Engineer: The site on this minor capsid protein sets a loop rich in leucine and proline beside strands bearing both oily and charged side chains. An antibody has to bury nonpolar surface without stranding polar groups.

The target: MNILDIFGDHTITAWQTVQTAYGPKKGPERLIQGCMVVEENKLVRDSNGAEIVSTAQAAIPPEAKQDLEPGTMVRLPSGRETTVISVESVEPLSLPLPSFVRLNLA

The starting Fv: VH: QVQLQESGPGLVKPSETLSLTCAVSGYSSNSEFYVGWIRQPPGKGLEWIGSILYGGGTFYNPSLKSRVTISVDTSKNQFSLKLSSVTAADTAVYYCAGADLDELEFLNWGQGTLVTVSS VL: QSVLTQPPSVSAAPGQKVTISCSGSSSNIGSYGVSWYQQLPGTAPKRLIYDNNKRSSGIPDRFSGSKSGTSATLGITGLQTGDEADYYCGTKDDSNNLVFGGGTKLEIK

Backbone model:
């Protein structure tokens, strides 16, 4: 079973800000398919442990987690652009559900 | 508190399609909600039929997969089970059970609904 | 045939203790978290224990779970007449199926 068929049909776009001689620039975009995105407020902790409100969450395939770190820019299916607050690898131990990655987005 | 309630016809004729709905209420978030369908023939144990994520991804017991369709209507917070080509062996109490993927466990079960397959 | 093996019944007197076993294999209990469910007569199952030994909210500490190798155990102490029920173990397997034991009827005599 392809994990892209399991979580949903949403696509998000991710990119990094890269530093250049002329200041910060948008890096290359990467499409991440097979996501389940919900735009809803949720209290989470950022990478420094501070409480912050996440306004969207995405369940994504585990193979897509490379180069997704706090601060990564994300465009949602709605067109809204935001950033990654935190990245969590989820290993369901007793539900018949594949592993996935949860992004909490600003 | 999340609550689940099964509904559907209690009697189905052999060879027809069993069709059930699970209505979910009290849910505080739409993300990452997971519903499983489990059945229990009278006097017997539990058998997992399949599961679905709120986003539509499905998981089926291989022994039933050729006959089972599980779906969700997110506008109504309703989950559906269809089991085709039923026989008397499909007579059972049918449960839906819900899990929040933050907790990753079936926490809440519906009351169950008996479906009898008989002429 | 149930994938996980449980004794069909156990019995004990009020106030005593009982254990219920659940045998599986390395492809299920040996690799994944075990849950325990109580089914009172005429009711839906209720989760008692998850992830081998964690109690669900509101479950008294006289219910306990443990796992060793490919076997899991539910322990119940201070037995009460209201504990008379069917008890099921469940877990997932390497093929991502949910599998259950055949159930154990607890009789309080």
């Amino acid at each position: 079973m392809n994990i892209l068929d399991i979580f949903g049909d949403h696509t998000i776009t991710a990119w990094q800000t890269v530093q250049t001689a002329y200041g910060p620039k948008k890096g290359p975009e990467r499409l991440i398919q097979g996501c389940m995105v919900v735009e809803e407020n949720k209290l989470v902790r950022d990478s420094n442990g501070a409480e912050i409100v996440s306004t969207a969450q995405a369940a994504i395939p585990p193979e897509a987690k490379q180069d997704l770190e706090p601060g990564t820019m994300v465009r949602l299916p709605s067109g809204r652009e935001t950033t990654v607050i935190s990245v969590e690898s989820v290993e369901p131990l007793s539900l018949p559900l594949p592993s996935f990655v949860r992004l909490n987005l600003a | 508190q999340v609550q689940l309630q099964e509904s559907g016809p209690g009697l189905v004729k052999p060879s027809e399609t069993l069709s059930l709905t699970c209505a979910v209420s009290g849910y505080s978030s739409n993300s990452e909600f997971y519903v499983g369908w489990i059945r229990q023939p009278p006097g017997k144990g539990l058998e997992w039929i399949g599961s679905i994520l709120y986003g539509g991804g499905t998981f089926y017991n291989p022994s039933l997969k050729s006959r089972v369709t599980i779906s969700v209507d997110t506008s109504k917070n309703q989950f559906s089970l269809k089991l085709s080509s039923v026989t008397a062996a499909d007579t059972a109490v049918y449960y839906c059970a819900g899990a929040d993927l933050d907790e990753l466990e079936f926490l809440n079960w519906g009351q169950g609904t008996l479906v009898t397959v008989s002429s | 045939q149930s994938v996980l093996t449980q004794p069909p019944s156990v019995s004990a007197a009020p106030g005593q203790k009982v254990t219920i076993s659940c045998s599986g294999s390395s492809s299920n209990i040996g690799s994944y978290g075990v849950s325990w469910y109580q089914q009172l007569p005429g009711t839906a199952p209720k989760r008692l224990i998850y992830d081998n030994n964690k109690r669900s909210s509101g479950i008294p500490d006289r219910f306990s779970g443990s796992k060793s190798g490919t076997s899991a155990t539910l322990g119940i102490t201070g037995l009460q007449t209201g504990d008379e029920a069917d008890y099921y173990c469940g877990t997932k397997d390497d093929s991502n199926n949910l599998v259950f034991g055949g159930g154990t009827k607890l009789e309080i005599k």

Analyst: All structures and binding effects here are predicted, and none is measured. Numbering runs sequentially along each chain. The starting Fv is our reference until something beats it. It has no reliable placement on the target, so its residues' contacts are unknown.

Engineer: Is VL Lys92Pro, in CDR-L3, worth making?

Analyst: Probably not; binding is predicted to fall. Placement stays uncertain. Proline removes a charge and constrains the backbone, either of which might hurt.

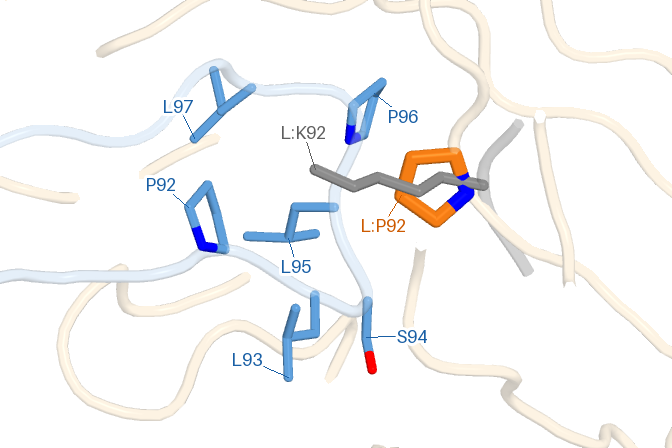
VL Lys92Pro near target Pro92 to Leu97, with the old side chain gray, the new one orange and target residues blue. Throughout, dashed lines are the polar contacts of just the one model drawn; the text counts only contacts that most of the models share.

Engineer: Summarise the consequence of VL Lys92Met.

Analyst: Reduced predicted binding, again without a settled pose. Methionine is similarly long and flexible, which suggests that lysine's amino group matters.

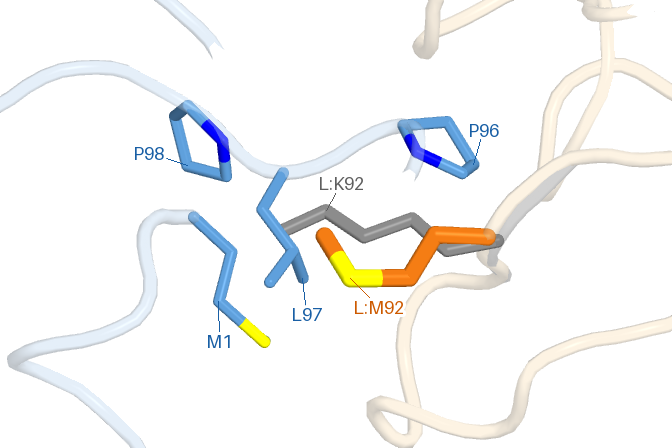
VL Lys92Met near target Met1 and Pro96 to Pro98, with the old binder overlaid on the new pose.

Engineer: Is VH Phe59Val, in CDR-H2, tolerated?

Analyst: No, a loss of affinity is predicted. No contacts can be assigned, but small, branched valine may cover less surface than the ring.

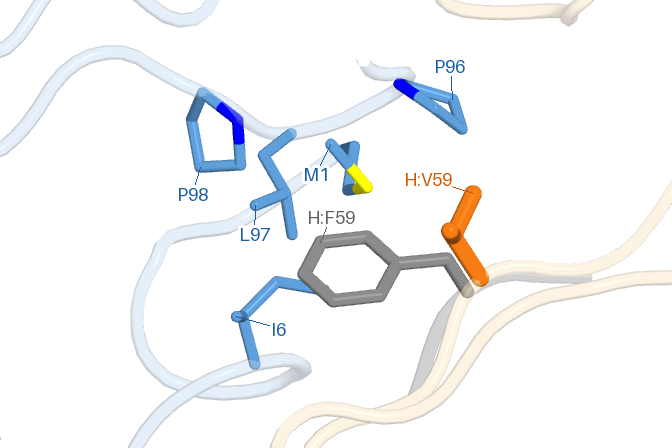
VH Phe59Val near target Ile6, Leu97 and Pro98.

Engineer: Would VH Phe59Met be worthwhile?

Analyst: Probably not; modelled binding drops, and the pose remains unresolved. With valine's result, this hints that hydrophobicity alone cannot replace the aromatic ring.

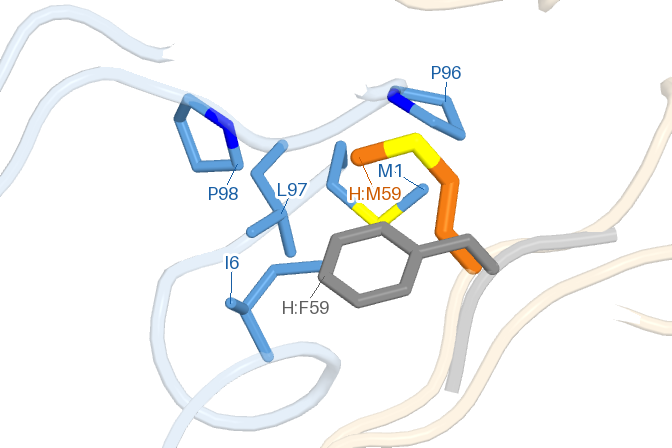
VH Phe59Met near target Ile6, Leu97 and Pro98.

Engineer: What follows from VH Ser29Lys + VL Lys92Met + VL Leu98Val, in CDR-H1 and CDR-L3?

Analyst: Weaker predicted binding, with no dependable contacts. The methionine was unfavorable alone, though the other replacements may contribute.

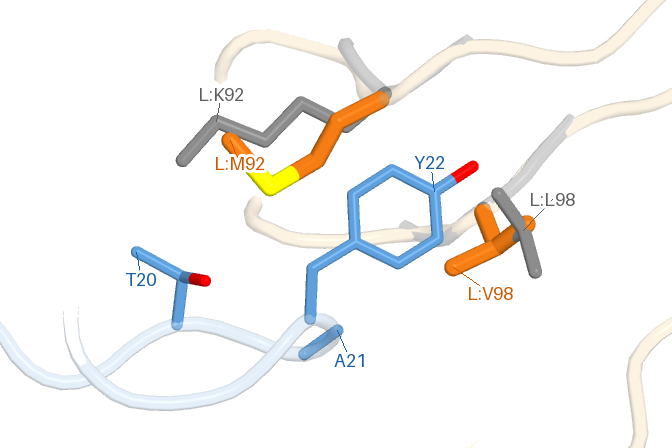
VL Lys92Met + VL Leu98Val near target Thr20, Ala21 and Tyr22, with the old binder overlaid.

Engineer: Can CDR-H1 take VH Tyr34Val without losing affinity?

Analyst: No, affinity is expected to decline. Losing the ring or its hydroxyl could be responsible, but the placement is too uncertain to tell.

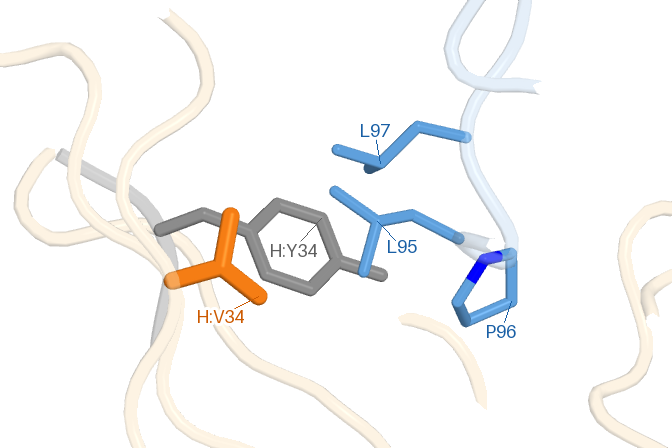
VH Tyr34Val near target Leu95, Pro96 and Leu97.

Engineer: Is VH Ser31Val + VH Gly55Phe + VH Leu101Tyr, one replacement per heavy-chain CDR, worth it?

Analyst: Probably not; computed binding falls. Added bulk brings no settled pose, and no single replacement can be blamed.

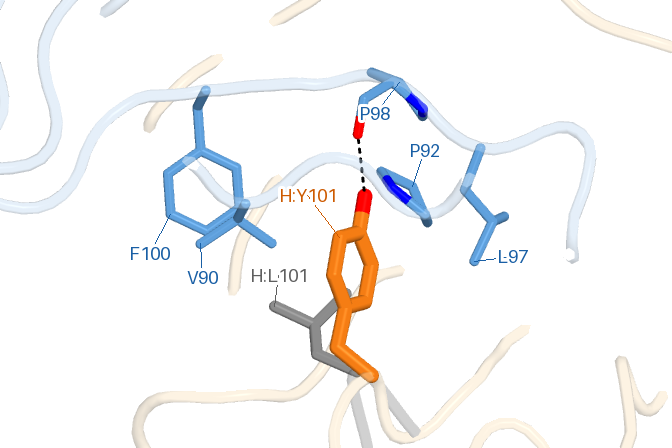
VH Leu101Tyr near target Val90, Pro92 and Phe100, with the old binder overlaid.

Engineer: Sum up VH Ser29Asp + VH Gly55Leu + VH Leu101Phe, in the same loops.

Analyst: Binding is predicted to weaken, with contacts still unknown. Like the previous candidate, this enlarges VH Gly55 and Leu101, so crowding is one possibility.

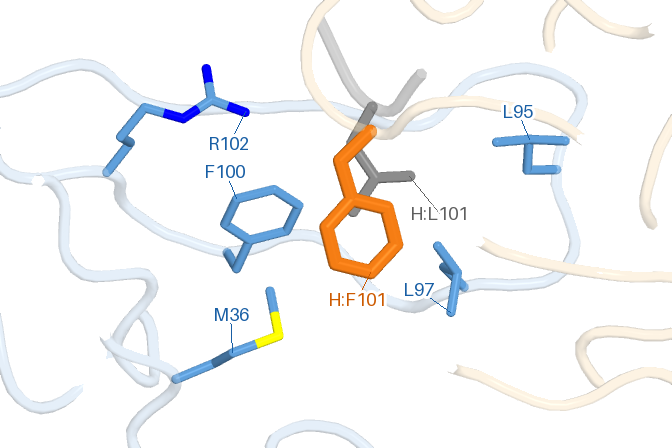
VH Leu101Phe near target Met36, Phe100 and Arg102.

Engineer: Is VH Ser29Asn + VH Leu104Ile + VL Lys92Asn tolerated, across CDR-H1, CDR-H3 and CDR-L3?

Analyst: No, predicted affinity is lower. There is no trustworthy pose to explain it, although every candidate lacking that lysine has fared worse.

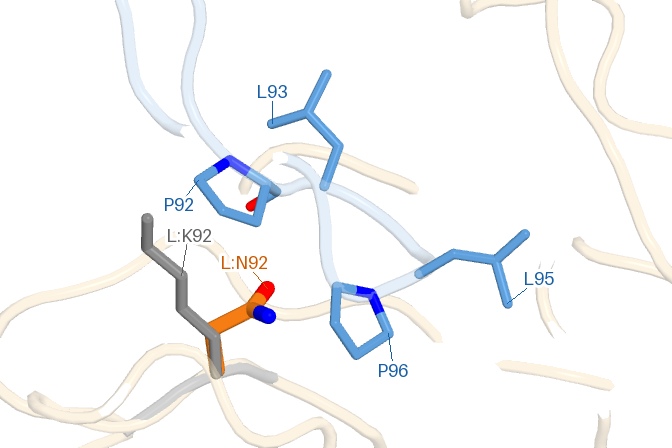
VL Lys92Asn near target Pro92, Leu93 and Leu95, with the old binder overlaid.

Engineer: How about VH Ser29Asp + VH Phe59His + VH Asp102Glu, across the heavy-chain CDRs?

Analyst: Not for binding; little change is expected, and placement stays unclear. Keeping a ring at VH 59 and an acid at VH 102 may suffice, or the effects may cancel. The starting Fv remains the reference.

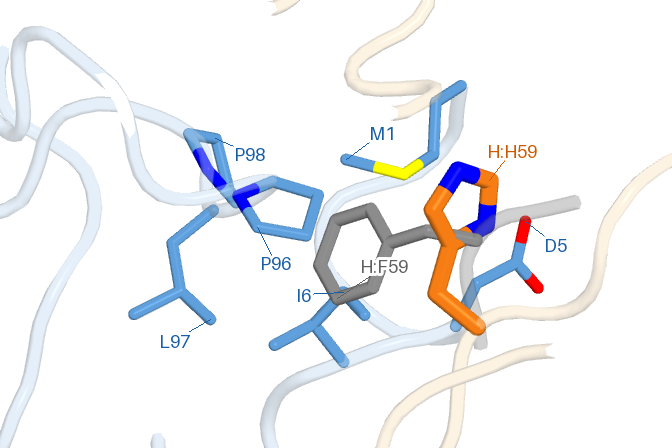
VH Phe59His near target Asp5, Ile6 and Pro98.

Engineer: What is the consequence of VH Ser29His + VH Phe59Tyr + VL Gly33Leu, which also involves CDR-L1?

Analyst: Greatly enhanced predicted binding, with a well-defined pose. VH His29 rests against target Glu40. VH Tyr59 hydrogen-bonds to the backbone of target Ile6 and lies against target Leu97 and Pro98. VL Leu33 contacts target Leu93, and their backbones share a hydrogen bond.

Tyrosine's hydroxyl plausibly anchors the ring, while leucine adds nonpolar cover, but the credit cannot be divided. All three carry forward as the new reference.

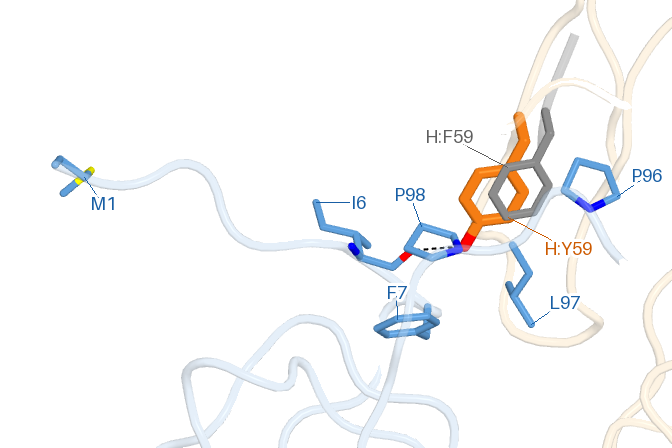
VH Phe59Tyr near target Ile6, Leu97 and Pro98.

Engineer: In CDR-H3, VH Leu101 touches target Met36 and Phe100, and its backbone hydrogen-bonds to target Arg102. Is VH Leu101Ile tolerated?

Analyst: No, predicted affinity falls sharply. Isoleucine keeps only the Phe100 contact. VH Gly55 also loses its backbone bond to target Asp9, and VL Leu98 leaves target Pro96. Branching nearer the backbone probably fits poorly and shifts the interface.

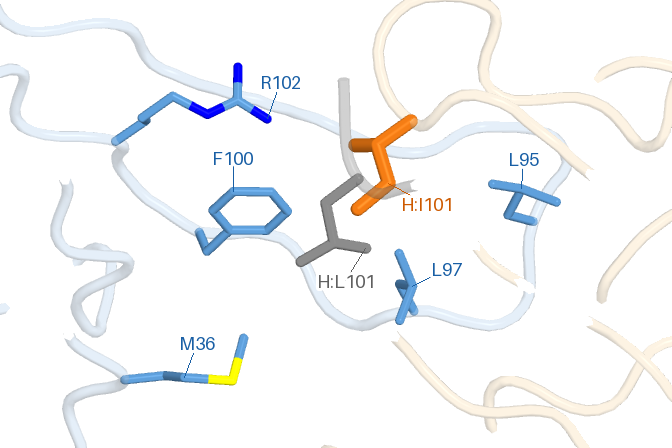
VH Leu101Ile near target Met36, Phe100 and Arg102.

Engineer: Is VH Gly55Asn + VH Leu104Gly + VL Leu33Gly worthwhile? In the reference, these residues respectively meet target Asp9, Pro92 with Leu95, and Leu93.

Analyst: Probably not; binding is predicted to fall steeply, and the defined pose disappears. Removing both leucines likely uncovers the target's oily loop, though the asparagine may also hurt.

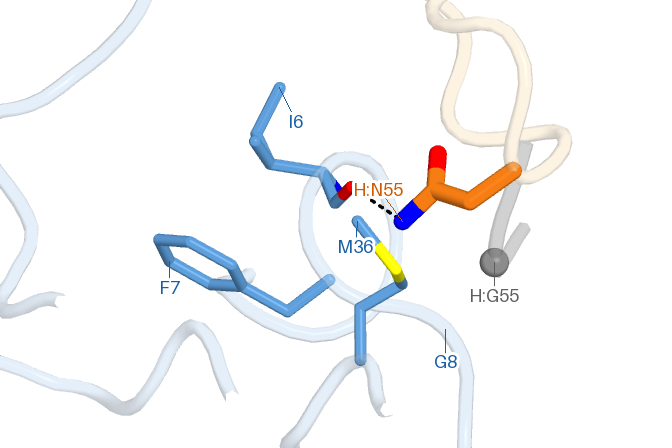
VH Gly55Asn near target Ile6, Phe7, Gly8 and Met36.

Engineer: Summarise VH Gly55Asn + VH Phe106Tyr + VL Leu33Gly. VH Phe106, in CDR-H3, sits against target Leu95.

Analyst: Much weaker modelled binding, with no reliable placement. The two replacements shared with the previous candidate are suspects, but a hydroxyl beside a nonpolar partner could cost something too.

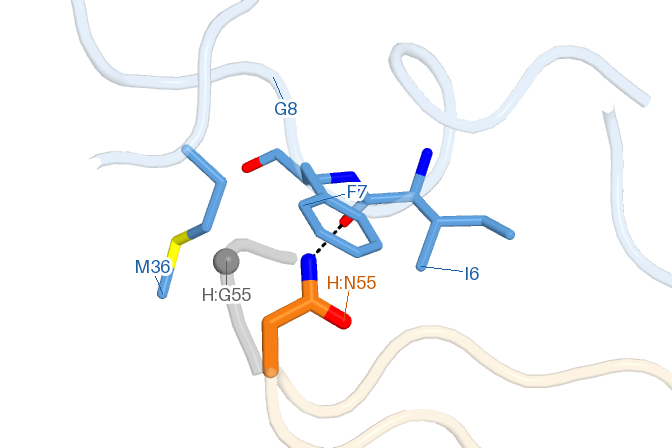
VH Gly55Asn with target Ile6 to Gly8 and Met36.

Engineer: VH His29 contacts target Glu40. Does affinity hold with VH His29Phe?

Analyst: No, a large loss is predicted. Phenylalanine finds no lasting contact, and VH Gly55 and Tyr59 lose their hydrogen bonds to target Asp9 and Ile6. A polar ring presumably suits the acidic neighbor better.

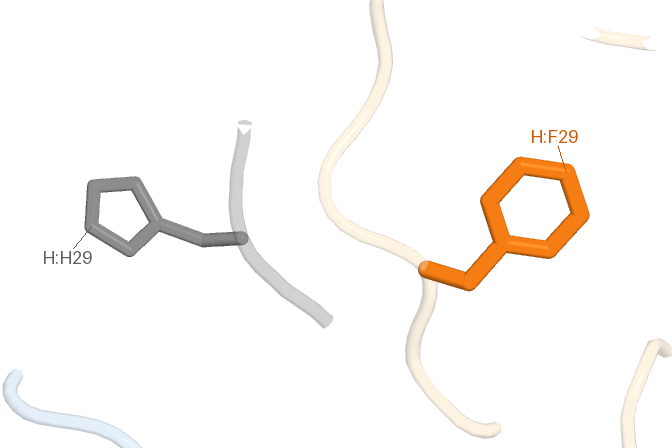
VH His29Phe with the old binder overlaid and no target residue close enough to draw.

Engineer: Is VH His29Ser + VH Gly55Asn + VL Leu33Gly worth making? Their present target partners are Glu40, Asp9 and Leu93.

Analyst: Probably not; computed binding drops heavily and placement becomes uncertain. VH Tyr59 apparently cannot hold the pose in this setting. VH Gly55Asn and VL Leu33Gly have always come together, so their effects are inseparable.

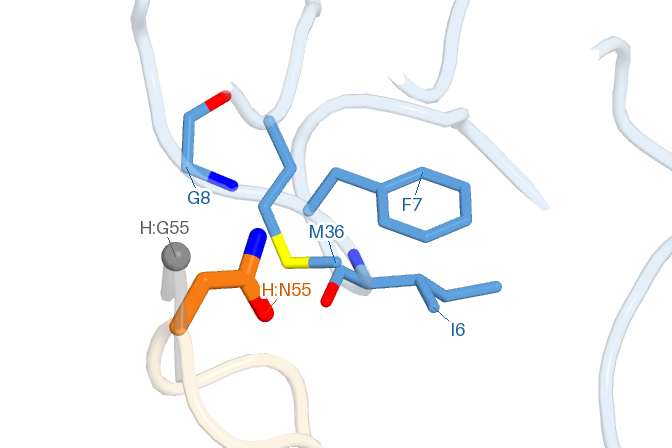
VH Gly55Asn beside target Ile6, Phe7, Gly8 and Met36.

Engineer: In CDR-H1, VH Asn30 lies against target Val38 and Glu40. What does VH Asn30His do?

Analyst: It greatly reduces predicted binding. Histidine only grazes Glu40. VH Tyr59 gains packing with target Ile6 but loses its hydrogen bond there and its contact with target Leu97. VH Leu104 reaches target Val90, while VH Gly55 loses its bond to target Asp9. The larger ring may displace the binder.

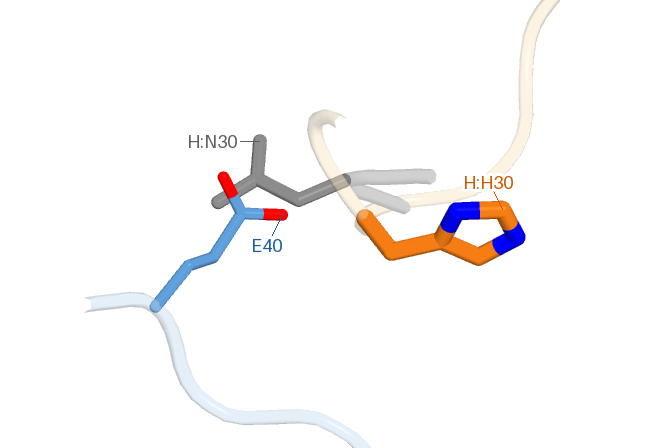
VH Asn30His near target Glu40, with the old binder overlaid.

Engineer: VH Phe33, also in CDR-H1, has no persistent target contact. Is VH Phe33Ile tolerated?

Analyst: Yes, and predicted affinity even improves greatly, making this the reference. Isoleucine has no persistent contact either. However, VH His29, Tyr54 and Tyr59 gain packing with target Lys42, Val38 and Ile6 respectively, while VH Gly55 loses its bond to target Asp9. The effect looks indirect, perhaps through resettling of the loops.

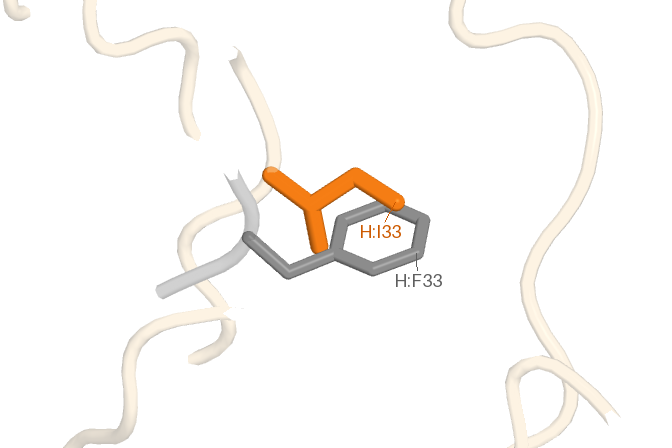
VH Phe33Ile, with no target residue close enough to draw.

Engineer: Which design comes out best overall?

Analyst: VH Ser29His + VH Phe33Ile + VH Phe59Tyr + VL Gly33Leu, with a confidently modelled interface and far better predicted binding than the start.

Its sequence: VH: QVQLQESGPGLVKPSETLSLTCAVSGYSHNSEIYVGWIRQPPGKGLEWIGSILYGGGTYYNPSLKSRVTISVDTSKNQFSLKLSSVTAADTAVYYCAGADLDELEFLNWGQGTLVTVSS VL: QSVLTQPPSVSAAPGQKVTISCSGSSSNIGSYLVSWYQQLPGTAPKRLIYDNNKRSSGIPDRFSGSKSGTSATLGITGLQTGDEADYYCGTKDDSNNLVFGGGTKLEIK

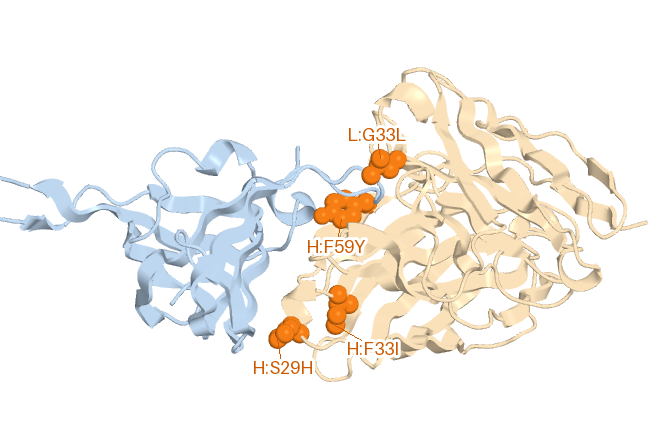
The whole final complex, with the target pale blue, the binder pale orange and side chains differing from the start as orange spheres.

Engineer: So what does this target want from a binder?

Analyst: The predictions favor nonpolar cover for the target loop from Pro92 to Pro98, combined with hydrogen bonds to its backbone. VH Tyr34, Tyr59, Leu104 and Phe106 and VL Leu33 provide cover. VH Tyr34 and VL Leu33, Lys92 and Asn96 provide bonds. That lysine reaches the backbone of target Pro92, Leu95 and Leu97, which may explain why replacing it fared poorly. VH Tyr59 also links this region to target Ile6.

At the charged patch, they favor polar partners: VH His29, Asn30 and Ser31 around target Glu40, and VH Asp102 forming salt bridges with target Lys42 and Arg102. Away from direct contact, they prefer isoleucine to phenylalanine at VH 33.

They argue against valine at VH 34, aliphatic side chains at VH 59, phenylalanine at VH 29, histidine at VH 30 and isoleucine in place of VH Leu101. Enlarging VH Gly55 or stripping the leucines that cover the target loop also looks unfavorable, though that evidence comes only from combined replacements.